Designing a minibinder against ribosomal RNA methyltransferase E

An arginine projects from a helix at one side of this site, offering a charged tip for polar partners and a long stem for nonpolar ones. It belongs to the target, ribosomal RNA small subunit methyltransferase E from Gammaproteobacteria. The binder is a 64-residue miniprotein with three helices. All structures here, and all verdicts on whether binding rises, falls or holds, come from computation rather than measurement.

Target sequence: MRIPRFYQDQPLRAGSTIELDTAAMRHSIGVLRLKPDDSLILFNGDGRDYSGKLTAISKKQASVYIEASHAVDNESPLQSHLALGIAKGERMDYAIQKAVELGINHLTPLQTERCVVQLDDRREQKRRLHWQGIIRSACEQSGRAVLPKLDPVTAYQTFLETPLAGQHMILDPRSEQDLSDCNRPQPLVLMIGPEGGFSEAERKLAYQHDAIGVRLGPRILRTETAVVAGLTAAQTLWGDLDQAPSQGQND

Starting binder: DDFDDEALSQFYDFYGGTLVYLKDEKGDNSDFDVEEYLEDLDYDDDQIDRMIYYYNLFLELFED

That arginine is the target's R26. Each candidate carries a few binder substitutions and is compared with the baseline, the best design up to that point.

Which direction does binding move with D24T, Y37Q and Q47L?

Prediction: Downward. In the baseline, binder D24 on helix 1 forms a salt bridge with target R26, Y37 on helix 2 rests against target K126, and Q47 on helix 3 meets target E90. The candidate cannot be placed reliably, so its contacts are unknown. Losing a charge pair and an aromatic surface could both contribute.

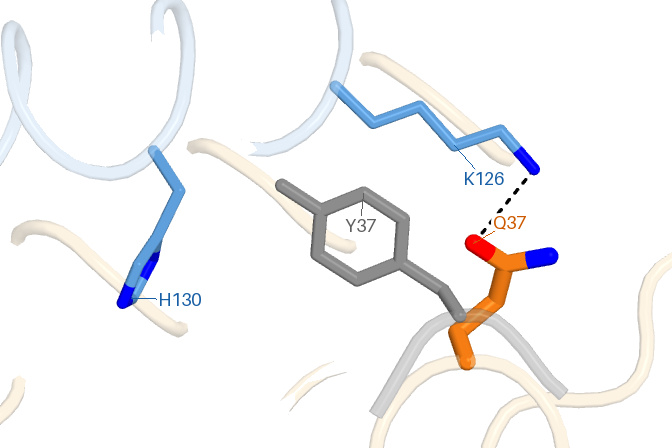
Y37Q is shown near target K126 and H130, with the old side chain gray, the new one orange and target residues blue. Each close-up shows one of several predicted models, with close polar atoms joined by dashes; a bond that most other predictions lack is treated as absent in the text.

True or false: S9M, D24R and D64E are expected to strengthen binding.

Prediction: False; binding gets weaker. Binder S9 on helix 1 only grazes target V31 and L32, while the terminal D64 pairs with target K60. Again, no dependable complex emerges. D24R puts a positive charge where an acid paired with target R26, so repulsion is a plausible but unisolated cause.

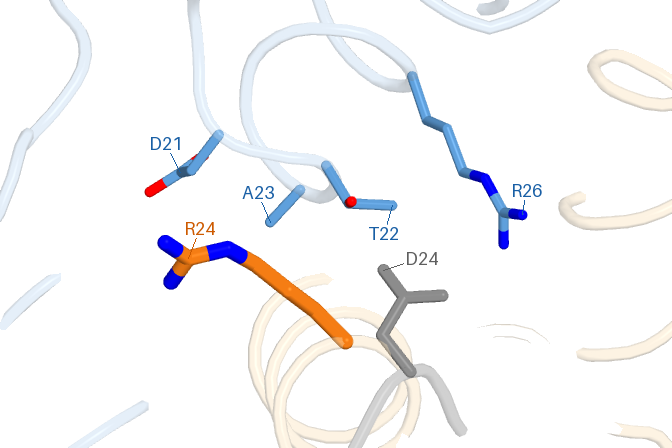
D24R is shown with target D21, T22, A23 and R26.

Characterise the effect of F3A, L41F and L61I on binding.

Prediction: Neutral; binding is about the same. Binder position 3 makes no lasting contact either way, and I61 on helix 3 covers target G30 as leucine does. On helix 2, F41 keeps target R127 and H130 and adds K126, but the backbone hydrogen bond to target G89 goes. These exchanges may balance, and the baseline stands.

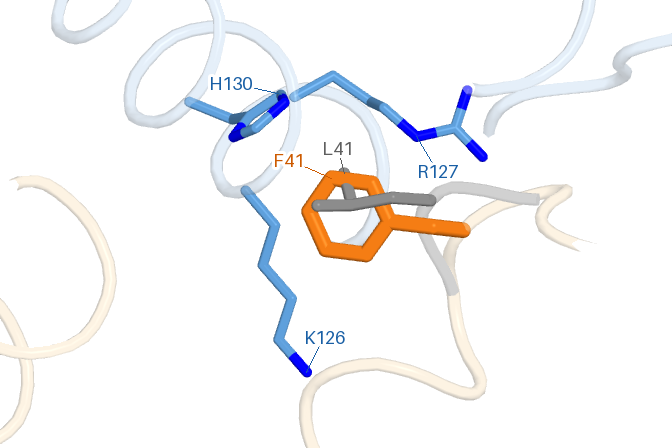
L41F is shown with target K126, R127 and H130.

Characterise the binding outcome of D5H, F14M and Y43L.

Prediction: Greatly improved binding. On binder helix 1, H5 replaces a salt bridge to target R33 with packing and hydrogen bonds involving R33, V31 and the G30 backbone. Position 14 shifts from target Y94 and Q97 to D93, Q97 and I134, where flexible methionine may fit better than a rigid ring. Loop residue L43 keeps target G89 but gives up tyrosine's hydrogen bonds to D93 and H130, and binder Y15 now engages both residues. The credit cannot be divided, and all three substitutions enter the baseline.

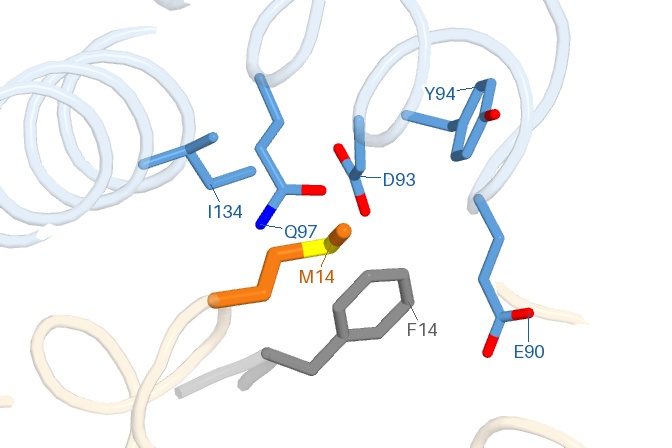
F14M is shown with target E90, D93, Y94, Q97 and I134.

Which direction does binding move with M14E and V20W?

Prediction: Sharply downward. Both positions are on binder helix 1, and the candidate has no trustworthy placement. Glutamate would bring a negative charge beside target D93 and remove methionine's nonpolar contact with I134. Tryptophan may also be too bulky where valine meets target A23.

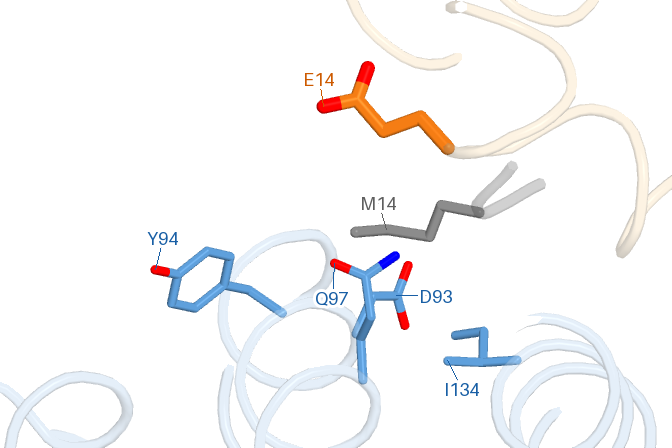
M14E is shown with target D93, Y94, Q97 and I134.

True or false: F58M and F62Y are expected to strengthen binding.

Prediction: False; binding weakens. On binder helix 3, F58 lies against target R26 and V31, whereas M58 finds no consistent partner. Y62 retains phenylalanine's contacts with target R26 and G30. The missing ring at 58 is the likelier cause, although neighbouring binder L61 also loses target G30.

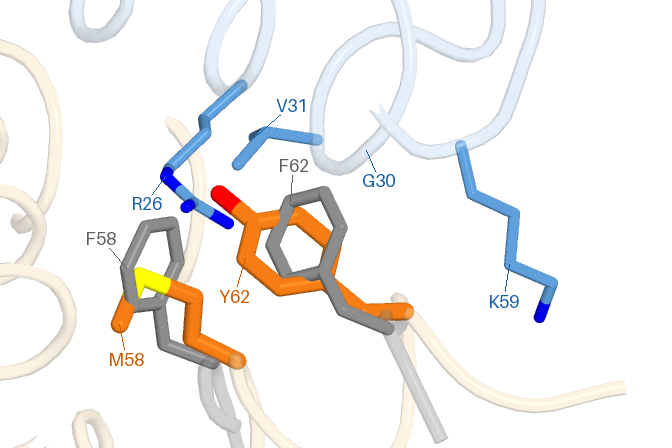
F62Y and F58M are shown with target R26, G30, V31 and K59.

Characterise the effect of D24H, D40P and D64E on binding.

Prediction: Strongly unfavourable; binding suffers badly. In the baseline, binder D24 pairs with target R26, D40 with R122 and K126, and D64 with K59. The modelled complex is too uncertain to supply new contacts. Two acids facing basic residues disappear, and proline could also distort binder helix 2.

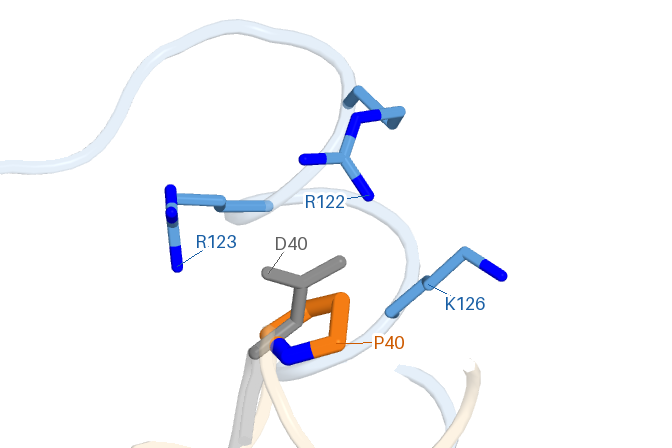
D40P is shown with target R122, R123 and K126.

Characterise the binding outcome of L61F and D64E.

Prediction: Severely impaired binding. Binder L61 touches target G30 and V31, but the larger F61 reaches only G30. E64 keeps its charge yet loses the salt bridge to target K59. Size and reach may matter at this end of the binder, though such modest contact changes do not fully explain the drop.

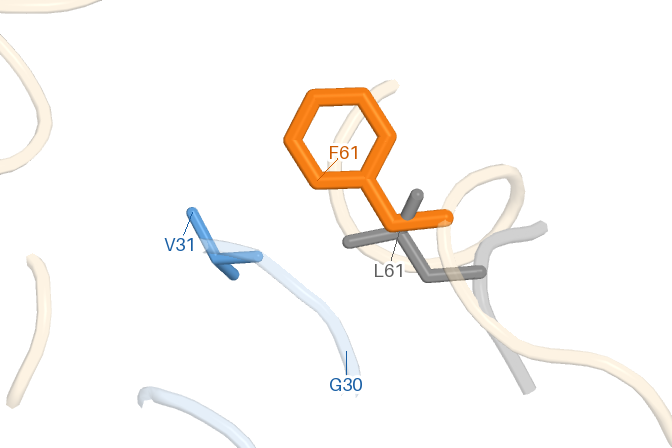
L61F is shown with target G30 and V31.

Which direction does binding move with T18Q and K23L?

Prediction: Downward. On binder helix 1, Q18 preserves threonine's hydrogen bond to target H130 and adds packing, while L23 stays against target R26 without lysine's like charge. Neither looks harmful locally. Elsewhere, binder L43 loses target G89, L61 loses G30, and H5 loses a hydrogen bond to V31, suggesting a shifted fit.

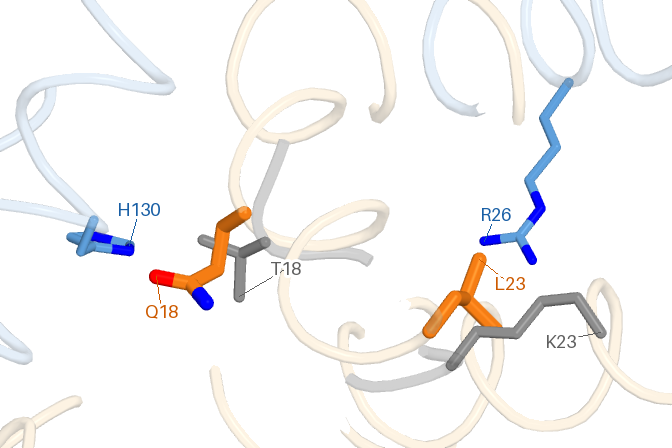
T18Q and K23L are shown with target R26 and H130.

True or false: K23L and D44Y are expected to strengthen binding.

Prediction: True, binding improves. L23 again removes a positive charge beside target R26. In the binder loop after helix 2, D44 has no regular partner, but Y44 lies against target K88 and E90, probably adding useful buried surface. The same H5 and L61 contacts vanish as in the previous candidate, so those losses alone are unlikely to explain its decline. Since K23L is shared, the difference points to Y44 helping, Q18 hurting, or both. K23L and D44Y join the baseline.

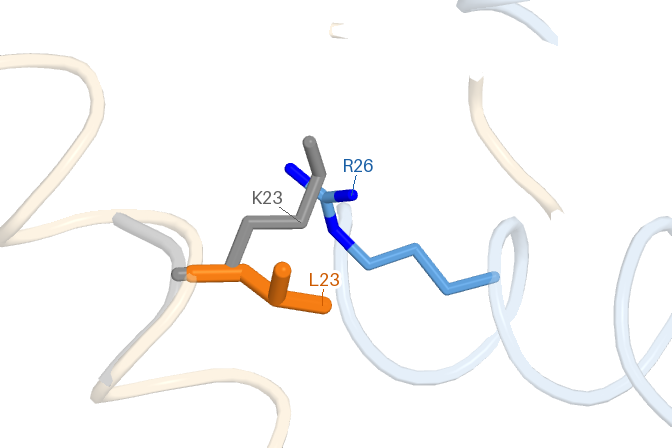
K23L is shown with target R26.

Characterise the effect of V20N and Q47M on binding.

Prediction: Favourable; binding improves. Binder V20 makes only packing contacts, with target T22, A23 and R26. N20 keeps A23 and hydrogen bonds to R26 through both side chain and backbone. M47 stays against target E90 but gives up glutamine's hydrogen bond to its backbone, and nearby binder D42 gains a hydrogen bond to target G89. Either region could supply the gain, and both substitutions are carried forward.

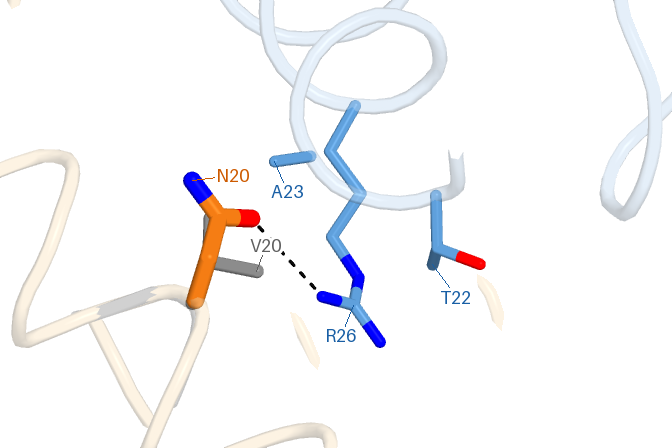
V20N is shown with target T22, A23 and R26.

Characterise the binding outcome of D1G and Y55F.

Prediction: Essentially unchanged binding. Neither the binder's first residue nor position 55 on helix 3 holds a contact with the target, before or after. Binder Y44 slips away from target K88 at no evident cost. The baseline is retained.

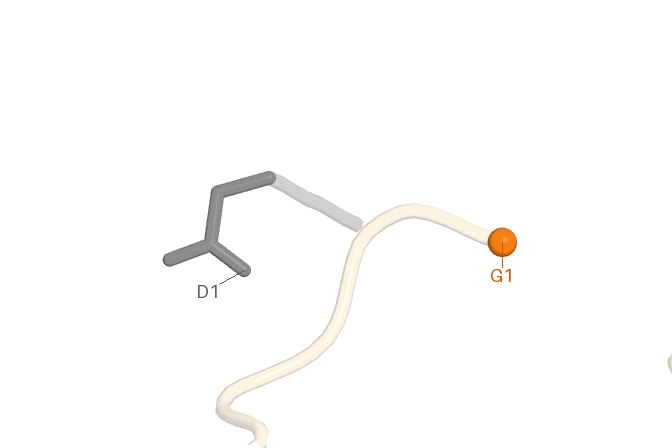
D1G is shown with the old binder laid onto the new pose and no target residue near enough to draw.

Which direction does binding move with Y15N and F62L?

Prediction: Downward. Binder Y15 hydrogen bonds to target D93 and lies against H130, while the shorter N15 merely brushes H130. Binder F62 spreads across target M25, R26, I29, G30 and K59, but L62 keeps only R26. Both rings seem to provide reach and surface that the smaller residues lack.

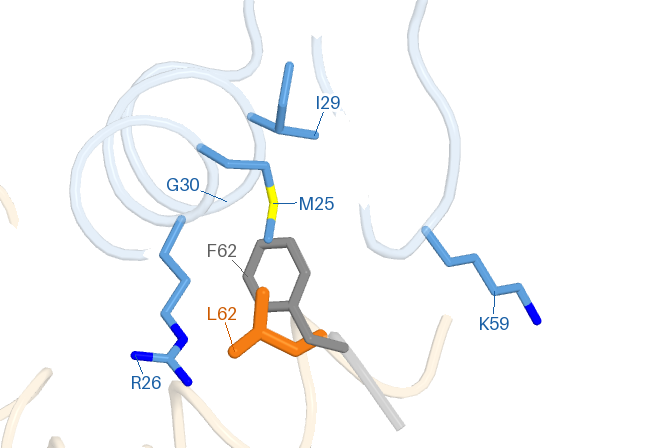
F62L is shown with target M25, R26, I29, G30 and K59.

True or false: F3E and N20T are expected to strengthen binding.

Prediction: False; binding is essentially unchanged. Binder F3 only skims target G30, and E3 has no stable partner. T20 keeps target A23 but loses the hydrogen bonds to R26, while binder L43 and L61 regain target G89 and G30. Those hydrogen bonds therefore seem dispensable or replaceable, a caution against crediting N20 alone for the earlier gain. The baseline stays.

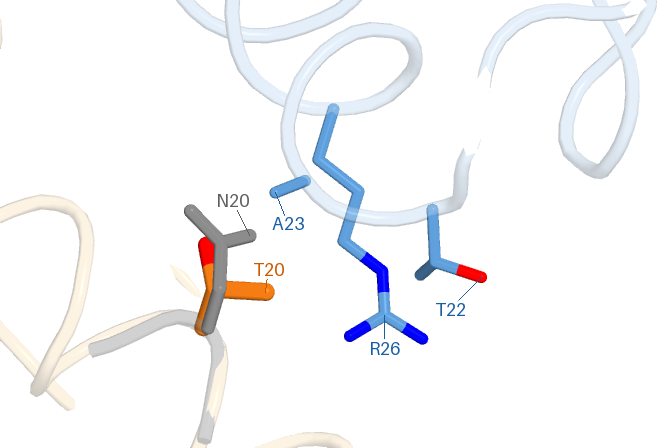
N20T is shown with target T22, A23 and R26.

Characterise the effect of M14F, T18M and D42G on binding.

Prediction: Strongly unfavourable; binding falls steeply. Binder F14 trades target I134 for Y94, and M18 touches target H130 without threonine's hydrogen bond. In the binder loop, glycine removes D42's salt bridges to target K88 and R127 and its hydrogen bond to G89, and may loosen the backbone. That is the most conspicuous loss, but any of the three could contribute.

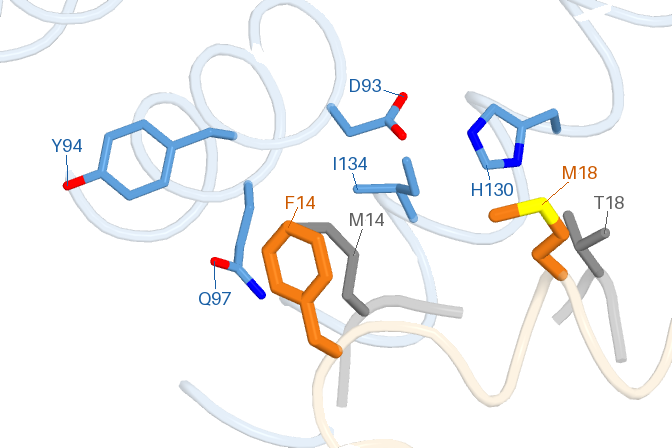
M14F and T18M are shown with target D93, Y94, Q97, H130 and I134.

The best design overall is the baseline reached with V20N and Q47M, which also carries D5H, F14M, Y43L, K23L and D44Y. It is predicted to bind far better than the start, with a confidently modelled interface.

Final binder: DDFDHEALSQFYDMYGGTLNYLLDEKGDNSDFDVEEYLEDLDLYDDMIDRMIYYYNLFLELFED

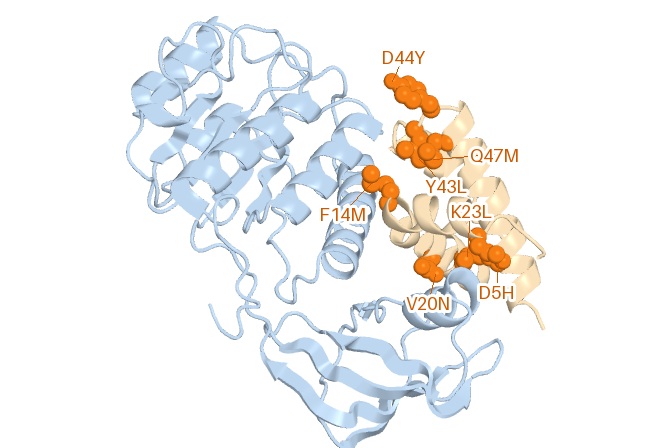
The final complex shows the target in pale blue, the binder in pale orange and side chains that differ from the start as orange spheres.

What does this target want from a binder? Since substitutions always come in groups, each preference is an inference. Around target R26 through R33, the predictions favour aromatic rings at binder 58 and 62, an acid at 24, leucine at 23, histidine at 5, and modestly sized residues at 20 and 61. Facing target D93, H130 and I134, they favour methionine at binder 14, tyrosine at 15 and threonine at 18. Along target K88 to E90, they favour leucine at binder 43, tyrosine at 44 and methionine at 47. Aspartates at binder 40 and 42 complement target K88, R123, K126 and R127, and another at 64 reaches target K59 or K60.

The predictions argue against removing those acids, placing like charges beside target R26 or D93, shrinking the contacting rings at binder 15, 58 and 62, and adding bulk at 20 or 61. Even glutamate at 64 appears only in candidates predicted to bind worse. Binder positions 1, 3 and 55 seem tolerant of change.